Side-chain swaps in a minibinder against ribosomal protein uL24

The target was uL24, a protein of the large subunit of the bacterial ribosome. The site addressed here spanned several strands and neighboring loops, with hydrophobic side chains set among charged ones.

Target sequence: MRKNHVKKGDIVEVISGKERGKRGKVLQVLTEEKKVLVEKLNMIKRHTKPSQVNQQGGILEREGKIHISNVLPVDPKTSKPSRVNRKKLEDGSSVRVTKKSGEILDTI

Starting minibinder, 74 residues: GLEEEFYRALREVAEEVRGDPIFRRLRGGYESFEEMIDILFRLFQIWLRNNPEYRRDPRRAAEEFLREWREANQ

Structure prediction before any mutation:
């Protein structure tokens, strides 16, 4: 299975569609679907009926799915979205590096 | 722990420049200061990986990170 360019916890920017230019933290990567949930982006609304638990009912919002091809991680050095390369460190681990500035995107 | 020390340092330095317009591109939907700090902290953690000499001094690290971020957004 190919490795995704984004990981849970990344700050990403949406590069196409109605959310283009907005940023958020990746809450979940849905690997099989090639989708991500990004905090507070692509919010969808659900109408709920009044119930014993929620007497008022109303509209609930949650993050809708975004295809991973529509997001890129934000490079902290340039503050812009960047495509990534993979790099193998001397300890055998593989990290993502930004194409524009070469920053390692993985945290310690 | 140590992660919390860096978070607090970032928050403290960011508070000093709270009104700076460079923060507006950090969030979709919501613009609360707390939410901005959470986003910046994720970016700060990545920055620290690439600037290991700053891992000993949380306040100085936060100052330099935010200085670089502001310059990149001019």
């Amino acid at each position: 299975m190919r490795k995704n360019h984004v990981k849970k916890g990344d700050i990403v920017e949406v590069i196409s569609g109605k959310e283009r230019g907005k940023r958020g933290k990746v809450l979940q990567v849905l690997t099989e679907e090639k989708k991500v949930l990004v905090e507070k982006l692509n919010m969808i609304k659900r109408h709920t009926k009044p119930s014993q638990v929620n007497q008022q009912g109303g509209i609930l919002e949650r993050e809708g799915k975004i295809h991973i091809s529509n997001v890129l991680p934000v490079d902290p050095k340039t503050s812009k979205p960047s495509r990534v390369n993979r790099k193998k460190l001397e300890d055998g681990s593989s990290v993502r590096v930004t194409k524009k500035s070469g920053e390692i995107l993985d945290t310690i | 722990g140590l992660e919390e020390e860096f978070y607090r340092a970032l928050r403290e330095v960011a508070e000093e420049v709270r009104g700076d317009p460079i923060f507006r591109r950090l969030r979709g939907g919501y613009e609360s200061f707390e939410e901005m700090i959470d986003i910046l902290f994720r970016l700060f953690q990545i920055w620290l990986r690439n600037n290991p000499e700053y891992r000993r001094d949380p306040r100085r690290a936060a100052e330099e990170f935010l200085r670089e971020w502001r310059e990149a957004n001019q």

In the starting design, binder helix 3 lay across target I11, V74 and P76 and reached the target's tail, E103 to I108. Helix 4 met the target around S79. All structures and changes in binding came from computational prediction, and none was measured at the bench. Each mutant was made from the best design so far, the baseline, and its swaps were kept only if it ranked higher.

With R42→D + N50→K, predicted affinity fell sharply. Binder R42 had rested on target I11 and K25, and N50 had hydrogen-bonded to target E103 and the I104 backbone. The mutant could not be placed reliably, and neither swap could be blamed alone.

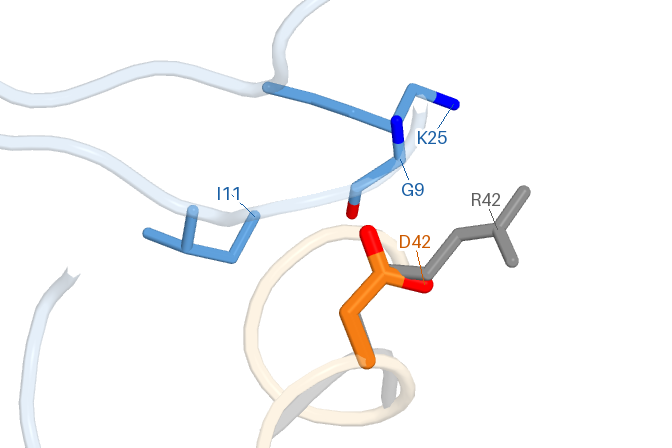
R42→D, overlaid on the earlier pose near target G9, I11 and K25, with the old side chain gray, the new one orange and target residues blue. In every panel, a dashed line is a polar contact in that particular model; a bond that most other predictions lack is treated as absent in the text.

R42→L alone ranked far lower. Leucine removed a positive charge from beside target K25, which might have seemed helpful, yet no dependable binding mode emerged. Arginine's reach or polarity apparently mattered more in this setting.

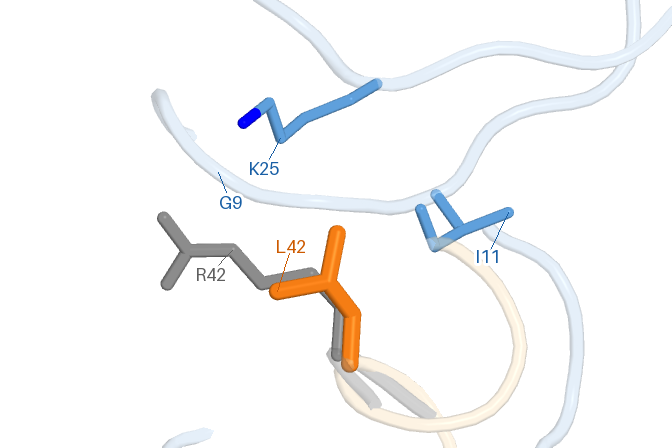
R42→L beside target G9, I11 and K25.

R25→N, in helix 2, was predicted to stabilize the complex and became the baseline. Both residues hydrogen-bonded through their backbone to target R23, so the contacts did not explain the gain. Less positive charge near that arginine may have helped.

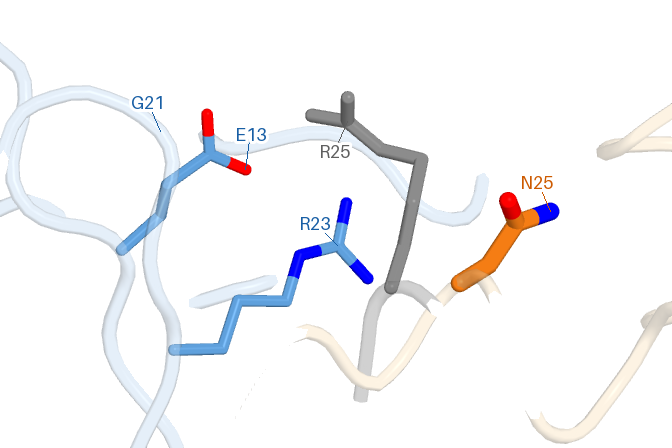
R25→N with target E13, G21 and R23.

R42→L, repeated on this baseline, was expected to reduce affinity greatly. Here binder R42 lay against target G9 and I11 and hydrogen-bonded to the G9 backbone. A leucine side chain could not supply that bond, perhaps explaining why the mutant's placement was uncertain.

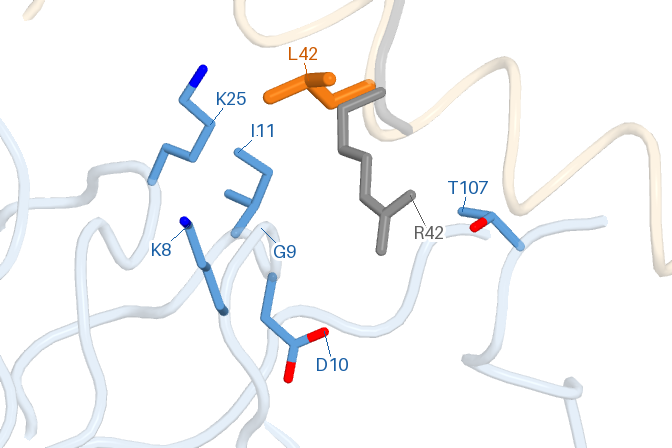
R42→L among target G9, D10, I11 and K25.

The helix 3 mutant E35→F ranked lower. A salt bridge to target K40 gave way to packing against target E39 and K40, probably a poor exchange on a charged patch. Binder N25 and Y30 also lost hydrogen bonds to the target, although some packing was gained elsewhere.

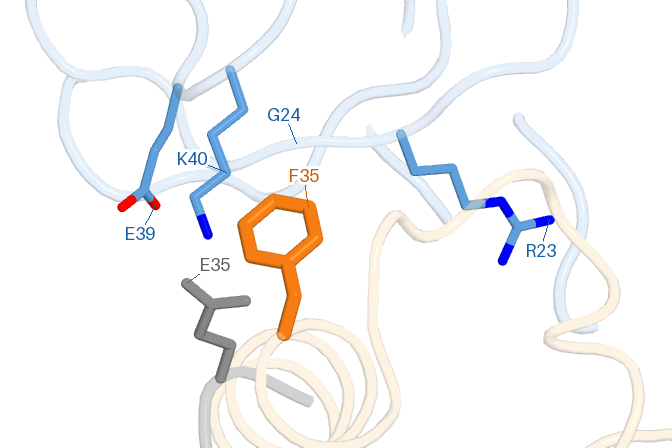
E35→F near target R23, G24, E39 and K40.

Y30→R + R42→Y was expected to be a much weaker binder. Loop residue Y30 had touched target G24, E39 and K40 and hydrogen-bonded to E39 and the K25 backbone. The mutant replaced both this ring and the arginine bonded to target G9, and it gave no trustworthy structure.

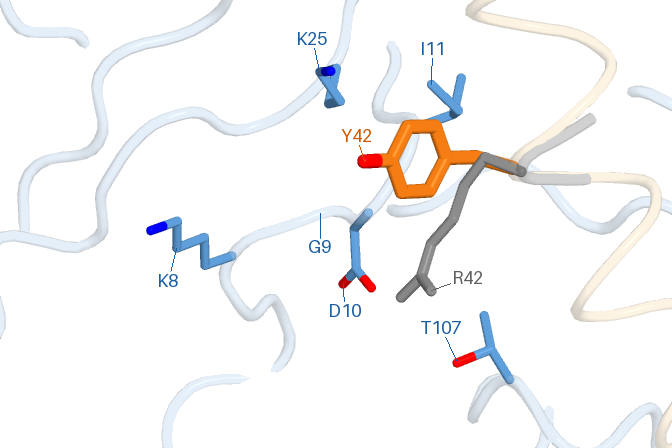
R42→Y with target G9, D10, I11 and K25.

G28→N + L43→V was predicted to destabilize the complex severely, leaving its arrangement unresolved. Binder G28 had only grazed target R23, whereas L43 had sat on the hydrophobic patch of target I11, V74 and P76. Valine may have been too short, or the loop may have needed glycine's flexibility.

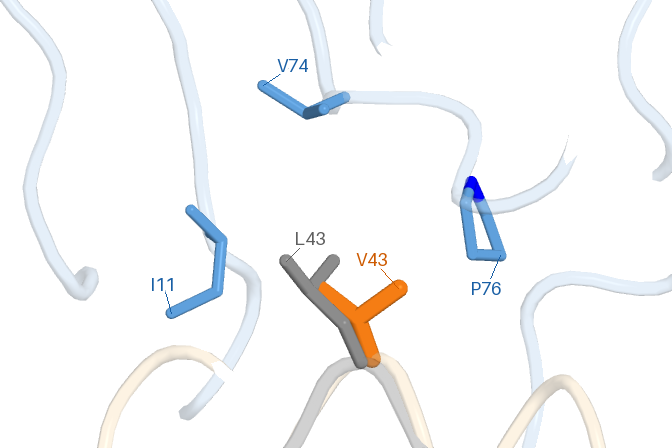
L43→V, overlaid on the earlier pose, with target I11, V74 and P76.

For G28→W + R42→F, predicted affinity fell steeply, and no credible complex was found. Phenylalanine could not reproduce arginine's hydrogen bond to target G9, and tryptophan added bulk to the binder loop near target R23. Either could have been responsible.

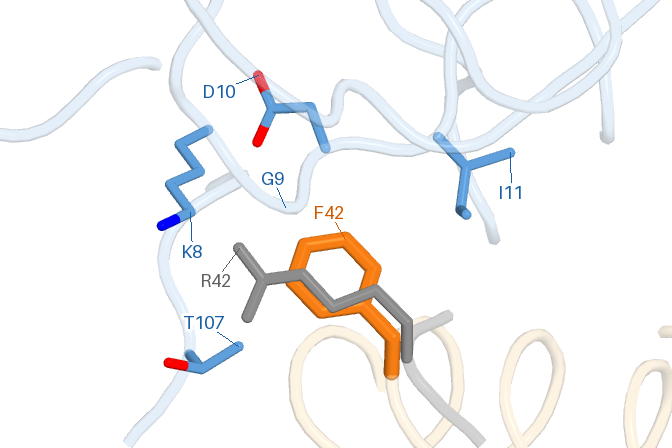
R42→F beside target K8, G9, D10 and I11.

The loop mutant R27→F + Y30→S ranked lower. Neither new residue kept a consistent hold on the target. The backbone hydrogen bond between binder R27 and target R23 disappeared, as did the tyrosine's contacts and the bond from binder N25, suggesting that the loop had loosened.

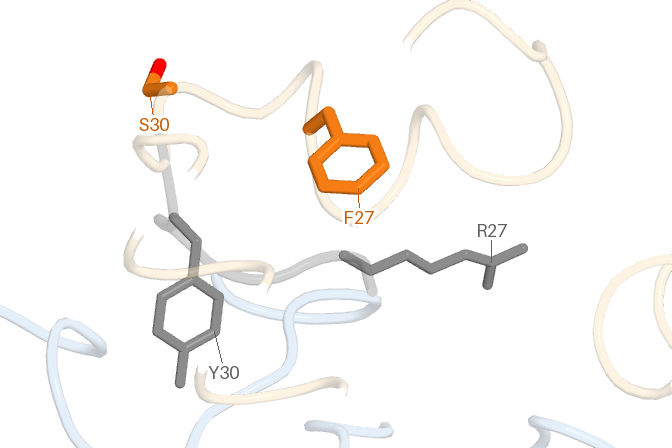
R27→F + Y30→S, with the old binder overlaid on the new pose.

R27→D was expected to reduce affinity. An acid might have been thought to suit target R23, but aspartate scarcely met it, and their backbone hydrogen bond was absent. Binder N25 also lost its bond to R23, and Y30 let go of target G24 and K25.

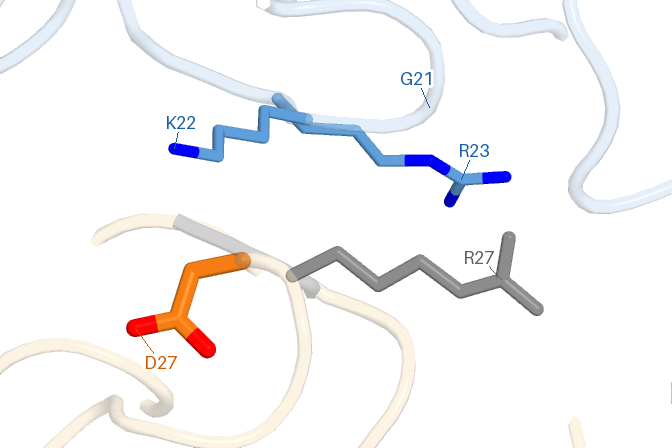
R27→D near target G21, K22 and R23.

With I39→L + R49→Y, predicted affinity rose, and both helix 3 swaps entered the baseline. Binder L39 kept the contact with target I11 and added G24. Y49 gave up arginine's hydrogen bonds to the target backbone but lay against I104, D106, T107 and I108, while binder L48 also reached I108. Broader packing along the tail plausibly outweighed the lost bonds.

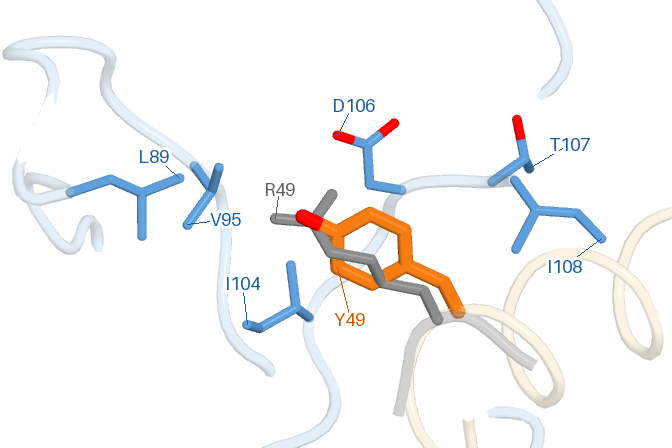
R49→Y among target I104, D106, T107 and I108.

Y49→R + N51→H was predicted to destabilize the complex. Arginine retained only target I104 and I108, and binder L48 lost its contact with I108. Position 51, previously without a steady partner, merely brushed target K77 and E103 as histidine, apparently too little to compensate.

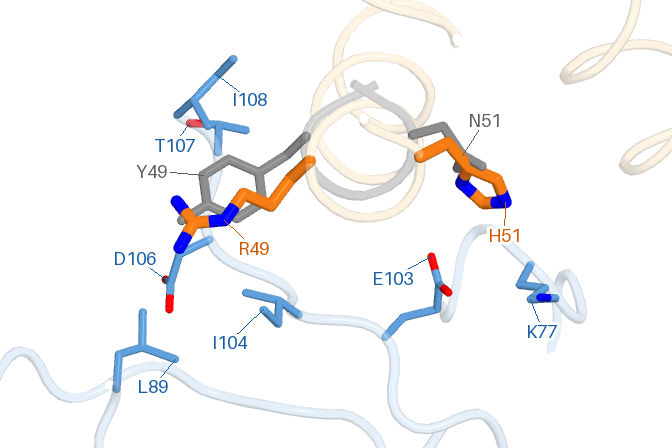
Y49→R + N51→H with target K77, E103, I104 and I108.

The mutant L39→F + Y49→H ranked far lower and had no reliable docked structure. Phenylalanine may have crowded target I11 and G24, where leucine had fitted, or the smaller, more polar histidine may have covered the target's tail poorly.

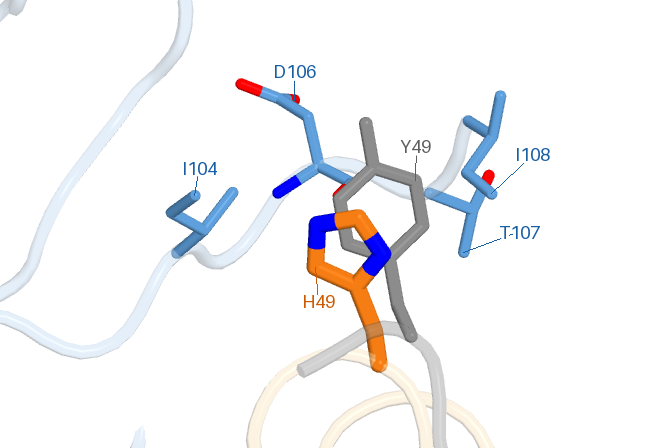
Y49→H beside target I104, D106, T107 and I108.

Predicted affinity fell with I46→V + F65→Y. Binder residue 46 still touched target P76 and L105, and residue 65, in helix 4, still only skimmed P76. The contacts offered no clear cause, though valine may have filled the space less fully.

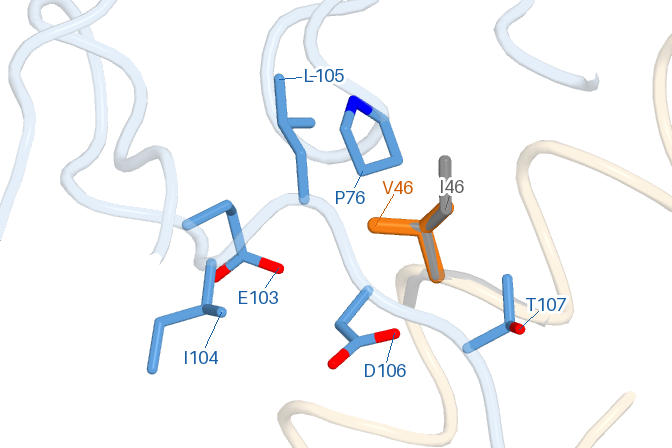
I46→V near target P76, I104, L105 and D106.

Y49→R by itself was expected to give a weaker binder. Arginine recovered a hydrogen bond to the target T107 backbone but lost the packing on D106 and T107, and binder L48 again left target I108. This reversal isolated position 49 and suggested that the ring's coverage was worth more than the bond.

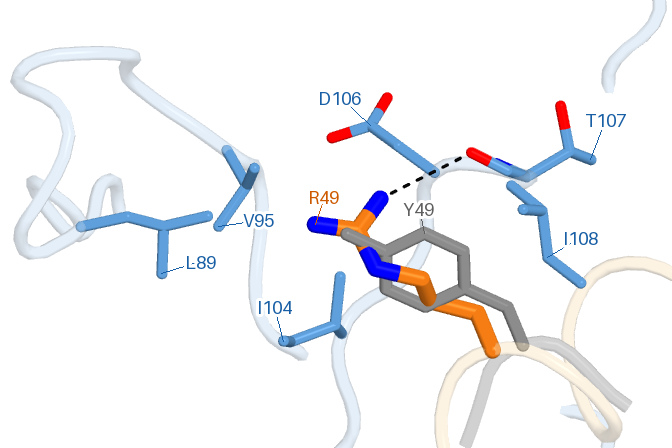
Y49→R with target I104, D106, T107 and I108.

R42→L + W69→I was expected to enhance affinity and became the baseline. L42 lost the bond to target G9 and settled against I11 and K25. In helix 4, the smaller I69 kept target S79 but released P76. Elsewhere, binder R27 gained target K80 and P81, and G28 formed a backbone hydrogen bond with target G21, while binder E35 lost its salt bridge and N73 its bond to target S79.

Because R42→L alone had twice ranked far lower, its effect evidently depended on context. The smaller residue 69, the intervening swaps at 39 and 49, or both may have allowed a fit that accommodated leucine.

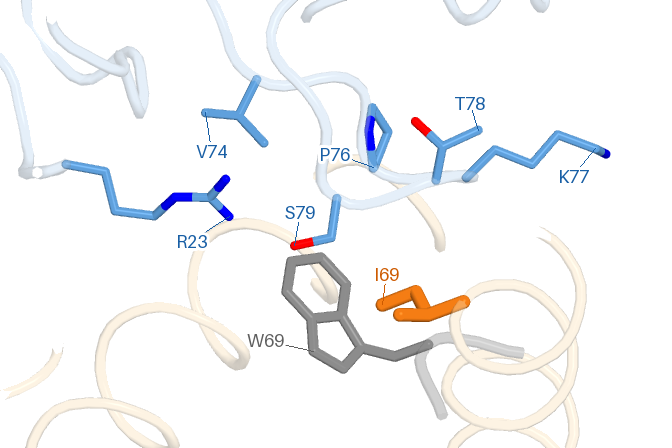
W69→I among target V74, P76, T78 and S79.

R27→F was predicted to destabilize the complex greatly. In this baseline, binder R27 formed a salt bridge with target E13 and leaned on K80 and P81, despite the like charge of target R23 nearby. Phenylalanine made only glancing contact with target S79, and the backbone hydrogen bonds of binder G28 and A72 vanished. The arginine probably anchored the loop.

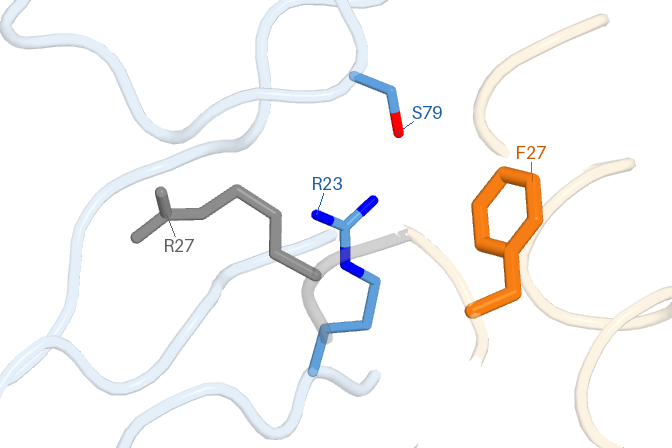
R27→F near target R23 and S79, with the old binder overlaid on the new pose.

The best design carried R25→N + I39→L + R42→L + R49→Y + W69→I. It ranked far higher than the start, and its interface was predicted with confidence.

Final sequence: GLEEEFYRALREVAEEVRGDPIFRNLRGGYESFEEMIDLLFLLFQIWLYNNPEYRRDPRRAAEEFLREIREANQ

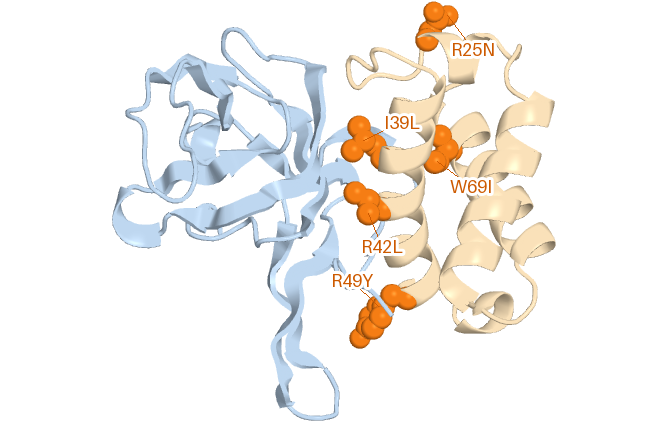
The final complex, with the target pale blue, the binder pale orange and side chains that differ from the start as orange spheres.

Against this target, the predictions favored an aliphatic face on binder helix 3: L39 on target R23 and G24, L42 on I11 and K25, L43 on I11, V74 and P76, and I46 on P76 and L105. At the target's tail they preferred tyrosine to arginine at binder position 49, with N50 bonded to the target I104 backbone. They also favored asparagine at binder position 25 and a loop with R27 paired to target E13, G28 bonded to the target backbone and Y30 against target R23. Helix 4 completed the interface, with I69 on target S79 and E68 paired to target K77.

The predictions disfavored phenylalanine or aspartate at binder position 27 and phenylalanine at 35. Mutants that shortened L43 or I46, enlarged G28 or replaced Y30 also ranked lower, although each carried a second swap. Replacing R42 was favored only as leucine, in the company of L39, Y49 and I69.